Researcher: The target is a UspA domain-containing protein, with this sequence: MGRIVVGVDGSDSSIKALHWAVRQAELTGATVEAVNSWEYPATSWASMMPGMPEDFDPQALATVSLNEALEEALGAGGAAGVSKVVVIGNPAQALLDRAQGADLLVVGARGHTGLKATLLGSVSLHVTQHAPCPVTVVRD

The starting minibinder is: MSEAEKIFNLVKLIVRYYRRGKMSKEKLALFLKSVKEYISPEELEYYMKDNKEVREVFEEILSQ

Co-folded model of the target and the binder:
Amino acid sequence: MGRIVVGVDGSDSSIKALHWAVRQAELTGATVEAVNSWEYPATSWASMMPGMPEDFDPQALATVSLNEALEEALGAGGAAGVSKVVVIGNPAQALLDRAQGADLLVVGARGHTGLKATLLGSVSLHVTQHAPCPVTVVRD
Amino acid sequence: MSEAEKIFNLVKLIVRYYRRGKMSKEKLALFLKSVKEYISPEELEYYMKDNKEVREVFEEILSQ
């Protein structure tokens, strides 16, 4: 087992997925790559959000946020052992791109589920249908 | 990804910025009030179900 890719966006579901991926990596001798993505809304968001910080840099912030989420979840030593990737773009596509050549893709089952808790979120559903490697969906 | 989903992803980043002490409560309150103009209460509740930290910050900041 060479490389496990896991989606981490700071949600509770993604942190559970991260813990599972790290445990699998420890058991199999694999490496872990944590992937986060973001993109601007289509509207002129900054001009409509008067509370936005003047030095707002979402790429830098997403990078720091991913590092801190990993440290909070795994401790500094555990976090240092995880590769970190922040991509601008659609999160499902970012995960599929990073999963090329990976041995496993791990995602949370974060719900598009206002009515039914068992439905997969749109990202998780998309990657399970299109991933170039096996996918593990980690439930709550 | 829907516009509401993109906005909420930015909310998650801003909440982290606040938690690092790099954003005042006053600026955060303005940002969160603006978010409510673009995301319906039902959509916001849906996203916050899986993001308890964000819910806690929303309740803390806007209840004042």
């Amino acid at each position: 087992m060479g490389r496990i890719v896991v989606g981490v966006d700071g949600s509770d579901s993604s942190i559970k997925a991260l813990h599972w991926a790290v445990r699998q990596a420890e058991l199999t001798g694999a490496t872990v790559e944590a992937v986060n993505s973001w993109e601007y809304p289509a509207t002129s968001w900054a001009s409509m959000m008067p509370g936005m910080p003047e030095d707002f840099d979402p790429q830098a912030l997403a990078t720091v946020s991913l590092n801190e989420a990993l440290e909070e979840a795994l401790g500094a030593g555990g976090a240092a052992g995880v590769s970190k990737v922040v991509v601008i773009g659609n999160p499902a596509q970012a995960l599929l791109d990073r999963a090329q050549g990976a041995d496993l893709l791990v995602v949370g089952a974060r719900g598009h589920t206002g009515l039914k808790a068992t439905l997969l979120g749109s990202v998780s559903l998309h990657v399970t249908q299109h991933a170039p490697c096996p996918v593990t969906v980690v439930r709550d | 990804m829907s516009e509401a989903e993109k906005i909420f992803n930015l909310v998650k980043l801003i909440v982290r910025y606040y938690r690092r002490g790099k954003m005042s409560k006053e600026k955060l309150a303005l940002f969160l009030k603006s978010v409510k103009e673009y995301i319906s209460p039902e959509e916001l509740e849906y996203y916050m179900k899986d993001n308890k930290e964000v819910r806690e910050v929303f309740e803390e900041i806007l209840s004042q």

Modeller: Every structure and outcome here is a computational prediction, with no experiment to confirm it.

Researcher: With the starting binder as the reference, K12 in helix 1 and D50 in helix 3 have no reliable target contacts. What happens to affinity when K12L+D50E is introduced?

Modeller: Predicted affinity holds steady. Neither design docks convincingly, and the reference stays until a mutant improves on it.

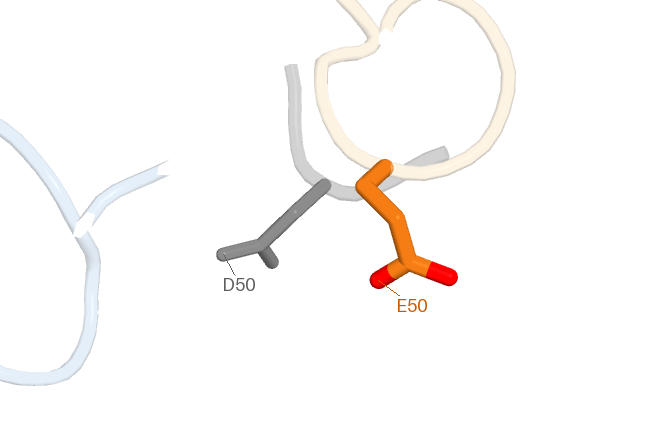
D50E, with the old binder overlaid on the new pose, shows the old side chain in gray and the new in orange; target residues, blue in other close-ups, are too distant to draw. Dashes in these pictures mark polar contacts in a single prediction; the discussion ignores those that don't recur across predictions.

Researcher: The binder's M1, in a loop, and E5, in helix 1, have no established partners. M1T+E5Q would impair recognition of the target. True?

Modeller: Not true; predicted recognition stays steady, and the binder's placement remains uncertain.

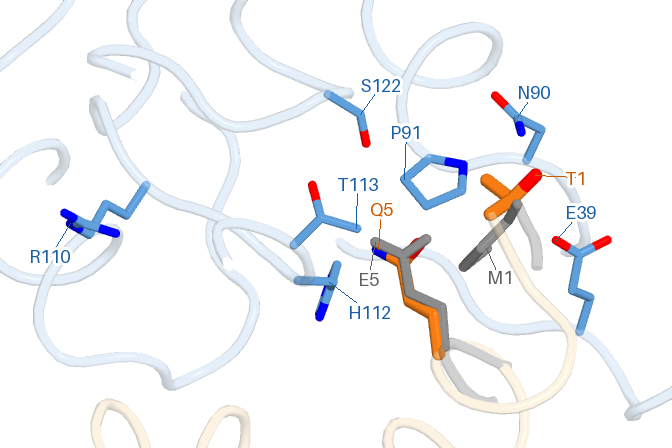
M1T+E5Q is shown with target residues including E39, P91 and S122.

Researcher: Suppose E5D+R20L were present, at two helix 1 sites without defined contacts. Would this become a poorer binder?

Modeller: No, it is predicted to be about as good as before, still without a dependable pose.

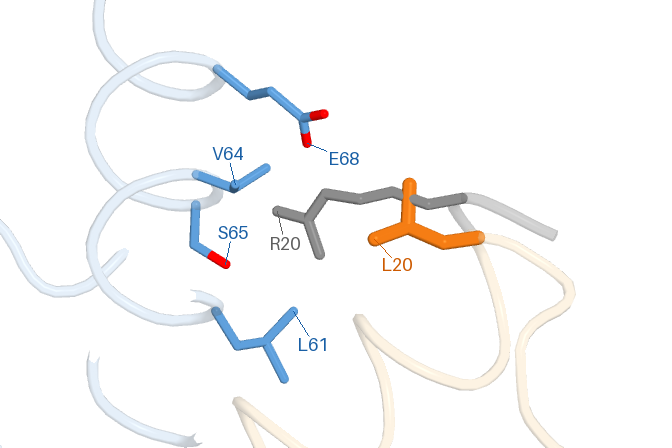
R20L is shown with target L61, V64, S65 and E68.

Researcher: Binder L10 and R20, in helix 1, lack assigned partners. How is the thermodynamic favourability of binding affected by L10I+R20Y?

Modeller: It is essentially unaffected in the prediction. Neither new side chain can be placed reliably against the target.

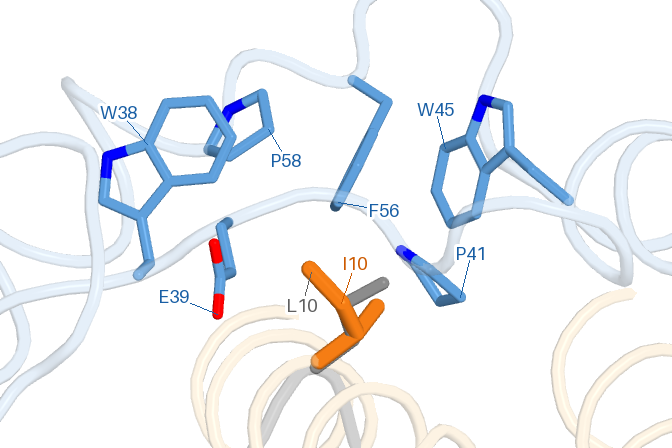
L10I is shown with target residues including P41, W45 and F56.

Researcher: L10W+L13F puts aromatics in place of two helix 1 leucines whose contacts are unresolved. Is binding preserved?

Modeller: Yes, predicted binding is essentially preserved, though the added bulk yields no clear docking arrangement.

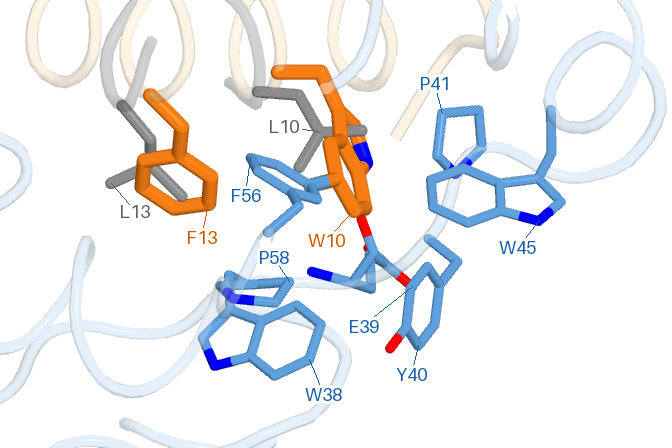
L10W+L13F is shown with target residues including W38, Y40, W45 and F56.

Researcher: Binder K6 in helix 1 and D50 in helix 3 have no settled contacts. What does K6R+D50Q do to the strength of the complex?

Modeller: Nothing notable is predicted, and there is still no trustworthy interface to interpret.

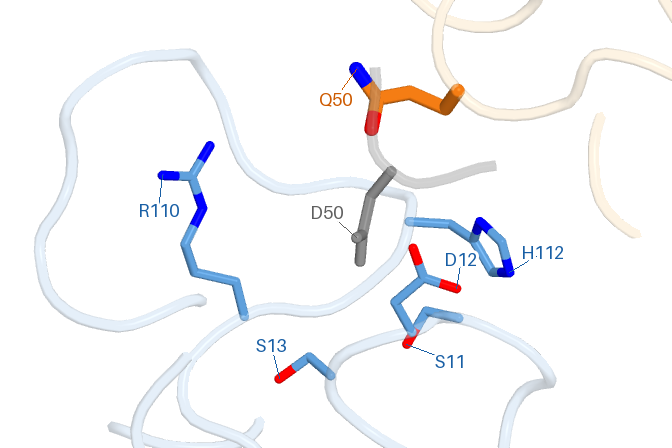
D50Q is shown with target S11, D12, S13, R110 and H112.

Researcher: Binder L13 and I14 are helix 1 hydrophobics with undetermined partners. What happens to affinity with L13T+I14K?

Modeller: Predicted affinity falls. Neither pose is reliable, so contacts cannot explain it, but polar and charged side chains may spoil a useful hydrophobic surface.

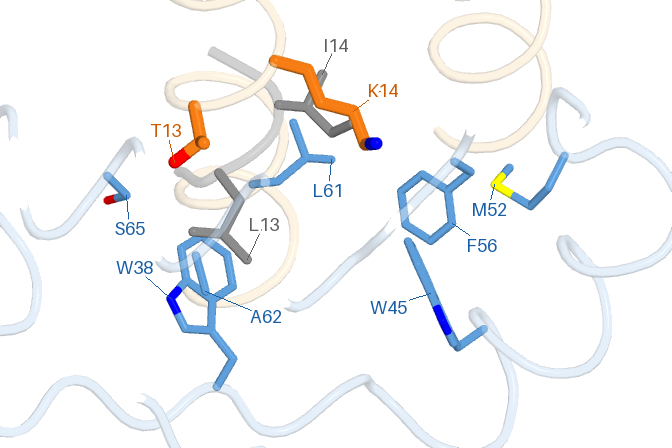
L13T+I14K is shown with target residues including W38, W45, F56 and L61.

Researcher: Binder I7 and R16, also in helix 1, have no defined contacts. I7V+R16M would impair recognition. True?

Modeller: Not true; modelled recognition stays about level, with the docking still unresolved.

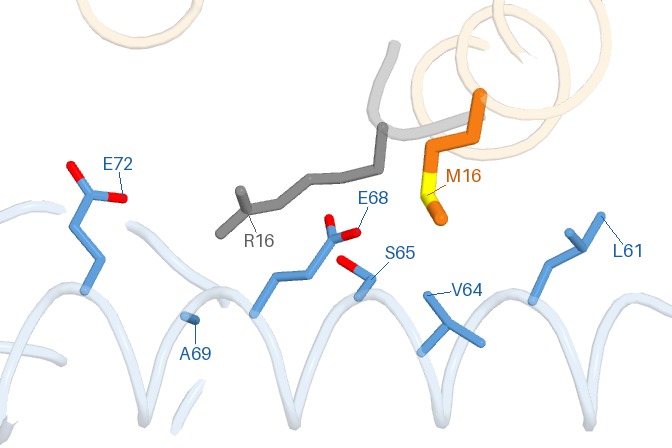
R16M is shown with target residues including L61, V64, S65 and E68.

Researcher: Suppose E5M+Y46H were present, at helix 1 and helix 3 sites without established partners. Would the binder be poorer?

Modeller: No, it is expected to be about as good as before. Its position on the target remains doubtful.

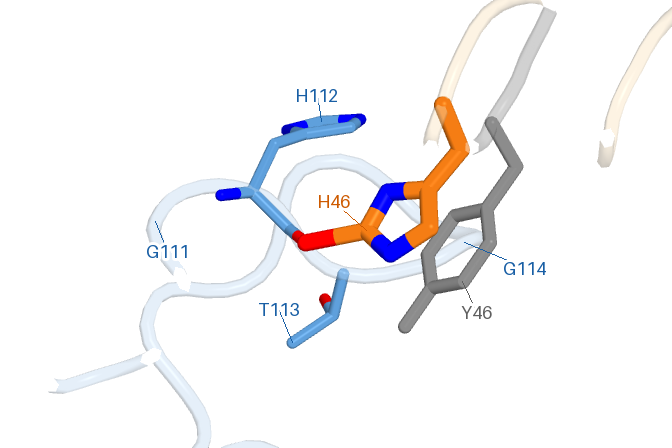
Y46H is shown with target G111, H112, T113 and G114.

Researcher: Binder L10 in helix 1 and Y46 in helix 3 likewise lack reliable contacts. How does L10M+Y46D affect the favourability of binding?

Modeller: Predicted favourability goes up, and this mutant becomes the reference. A credible pose appears, with M10 nestled against target Y40, P41, W45 and F56, while D46 only grazes target H112. Flexible methionine may fit this aromatic patch better than branched leucine and isoleucine or bulky tryptophan, although each mutant at this position carries a second substitution, so the credit cannot be assigned.

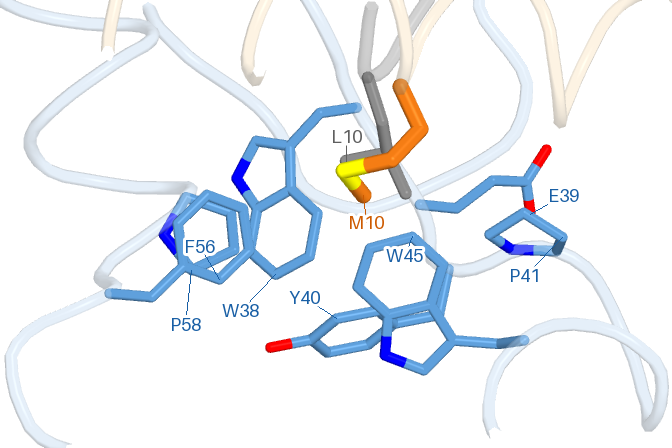
L10M is shown with target residues including Y40, P41, W45 and F56.

Researcher: The binder's loop residue N51 rests against target S11. Is binding preserved in the N51F mutant?

Modeller: Preserved and improved, by prediction, so N51F joins the reference. F51 lies along target D9, G10 and S11, while binder R16 gains contact with target L61, and binder D50 with target S11. This substitution acts alone, and its broad ring probably covers the glycine-containing loop better than asparagine does.

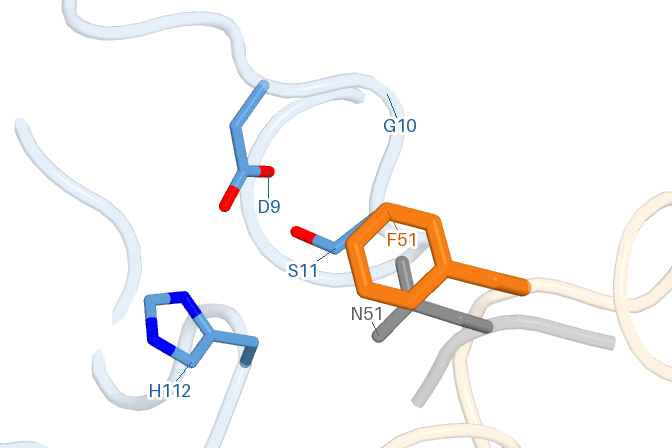
N51F is shown with target D9, G10, S11 and H112.

Researcher: In helix 1, binder K6 touches target E39 and P41, and binder I14 touches target W45, M49 and F56. What does K6N+I14L do to the strength of the complex?

Modeller: It weakens the modelled complex, so the reference stays. N6 keeps only P41, and L14 meets target M52 and F56. Binder K22 also loses its salt bridge to target D55, and binder S34 its contact with target M48. Removing a positive charge beside E39 could be responsible, as could reshaping the hydrophobic contact.

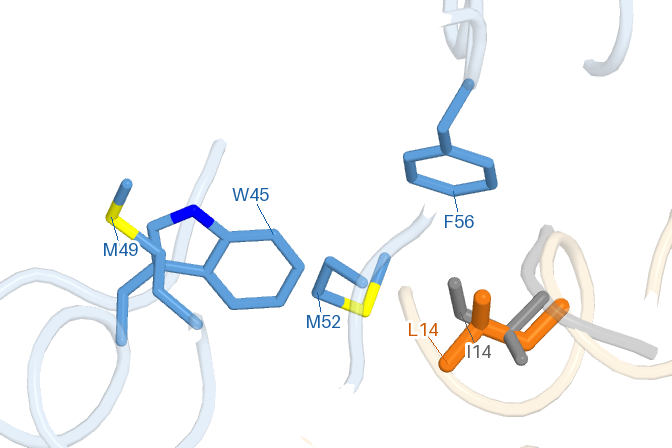
I14L is shown with target W45, M49, M52 and F56.

Researcher: Binder I14 sits against target W45, M49 and F56, and binder F51 against target D9, G10 and S11. What happens to affinity with I14N+F51I?

Modeller: Predicted affinity falls sharply, and the mutant is dropped. It no longer docks reliably. Asparagine probably suits the hydrophobic patch poorly, and isoleucine may not replace a flat ring against the loop, but the two effects cannot be separated.

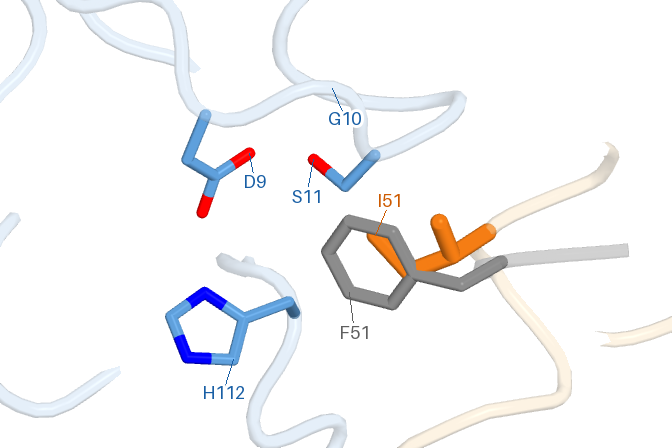
F51I is shown with target D9, G10, S11 and H112.

Researcher: Binder K6 touches target E39 and P41, while binder E53 in helix 4 has no lasting target contact. K6R+E53K would impair recognition. True?

Modeller: Not true; recognition is predicted to improve, and both substitutions enter the reference. R6 keeps both contacts and adds a salt bridge to E39, plausibly because its guanidinium group reaches the carboxylate more readily. K53 makes no consistent contact, although a longer-range charge effect remains possible.

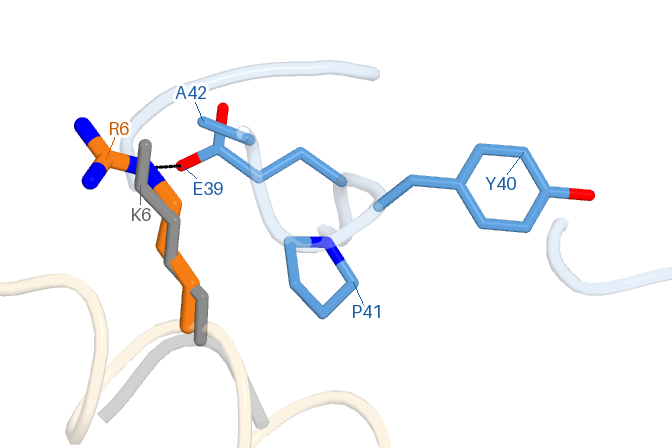
K6R is shown with target E39, Y40, P41 and A42.

Researcher: Binder F31 in helix 2 lies against target W45, M48 and M49. Binder D50 touches target S11, hydrogen bonds to S13, and bonds backbone to backbone with D12, whose negative charge is close to its own. Suppose F31I+D50Q were present. Would the binder be poorer?

Modeller: No, it is predicted to be better, and becomes the reference. Q50 keeps the S11 contact and the D12 backbone bond, and hydrogen bonds to the S13 backbone. I31 only brushes target W45 and M52, but binder I7 and V11 now reach W45, and binder M23 reaches M52. Binder M1 loses target E39, and binder E3 loses its hydrogen bonds to target S44.

Relieved charge repulsion may help, and so may a smaller residue 31 that lets helix 1 settle onto W45. K6R+D50Q makes no notable difference to the starting binder, which suggests that any benefit from those two needs an established interface.

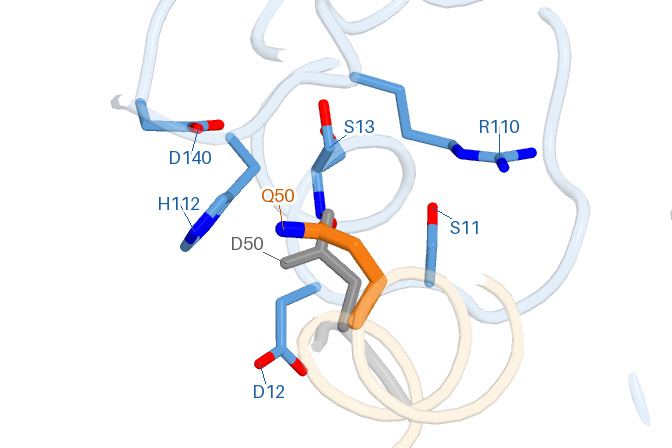
D50Q is shown with target residues including S11, D12, S13 and D140.

Researcher: Binder E3 in helix 1 hydrogen bonds to the backbone of target A42. How does E3H affect the favourability of binding?

Modeller: It goes down in the prediction, so E3 stays. H3 bonds to target T43 instead. Binder I7 shifts from target W45 to M48, binder V11 also loses W45, and binder K27 loses its hydrogen bond to the target's G51 backbone. The new bond seems to come at the cost of a poorer fit elsewhere.

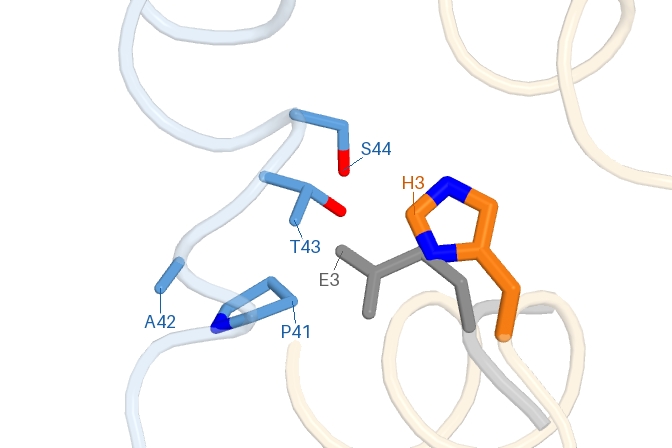
E3H is shown with target P41, A42, T43 and S44.

Researcher: Binder I31 lightly contacts target W45 and M52, and the binder's loop residue S40 has no persistent partner. Is binding preserved in I31Y+S40P?

Modeller: No, predicted binding is reduced, and the reference stays. Y31 presses against target W45, M48 and M49, while P40 makes no stable contact. Binder I7 gains target M48 and binder R16 hydrogen bonds to target S65, but binder I7 and V11 lose W45, and binder Y17 loses M52. Like phenylalanine, tyrosine here may compete with helix 1 for W45, though proline could also alter the loop.

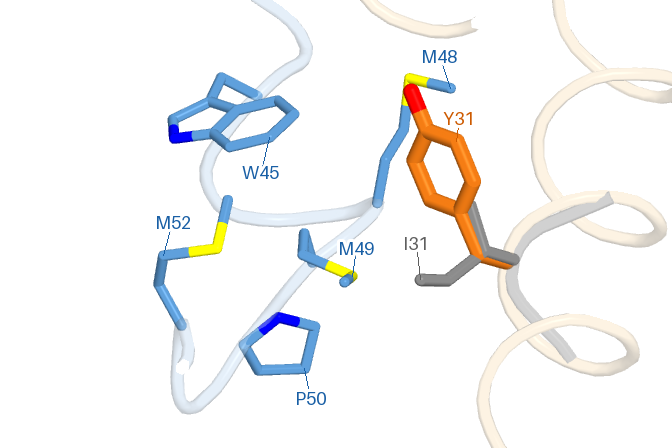
I31Y is shown with target W45, M48, M49, P50 and M52.

Researcher: Which design comes out best overall?

Modeller: The one carrying K6R+L10M+F31I+Y46D+D50Q+N51F+E53K, which has a confidently modelled interface and far better predicted binding than the start. Its sequence is: MSEAERIFNMVKLIVRYYRRGKMSKEKLALILKSVKEYISPEELEDYMKQFKKVREVFEEILSQ

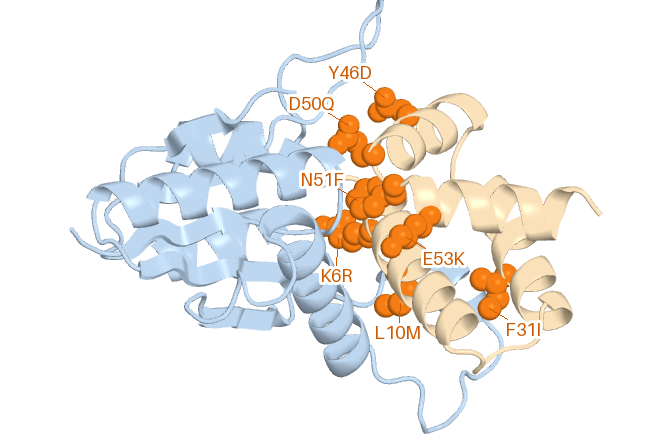
The whole final complex is shown with the target pale blue, the binder pale orange and the side chains that differ from the start as orange spheres.

Researcher: What does this target want from a binder?

Modeller: The predictions favour a hydrophobic face on helix 1, with binder I7, M10, V11 and I14 covering the target patch of Y40, P41, W45, M49 and F56. Binder L13 extends that face to target W38 and L61, and binder Y17 to target M52 and F56. From helix 2, V35 and Y38 also meet target W45, while a modest aliphatic residue at 31 appears to leave room for helix 1. At the target loop around G10, the predictions favour an aromatic ring at binder position 51, probably with a neutral polar residue at 50.

Around this core, binder R6, R16 and K22 form salt bridges with target E39, E68 and D55 respectively, and binder E3 holds the target's A42 backbone.

The predictions argue against histidine at binder position 3. More tentatively, since the evidence comes from paired substitutions, they disfavour polar residues at 13 and 14, losing the positive charge at 6, an aromatic at 31, and an acidic residue at 50 beside target D12.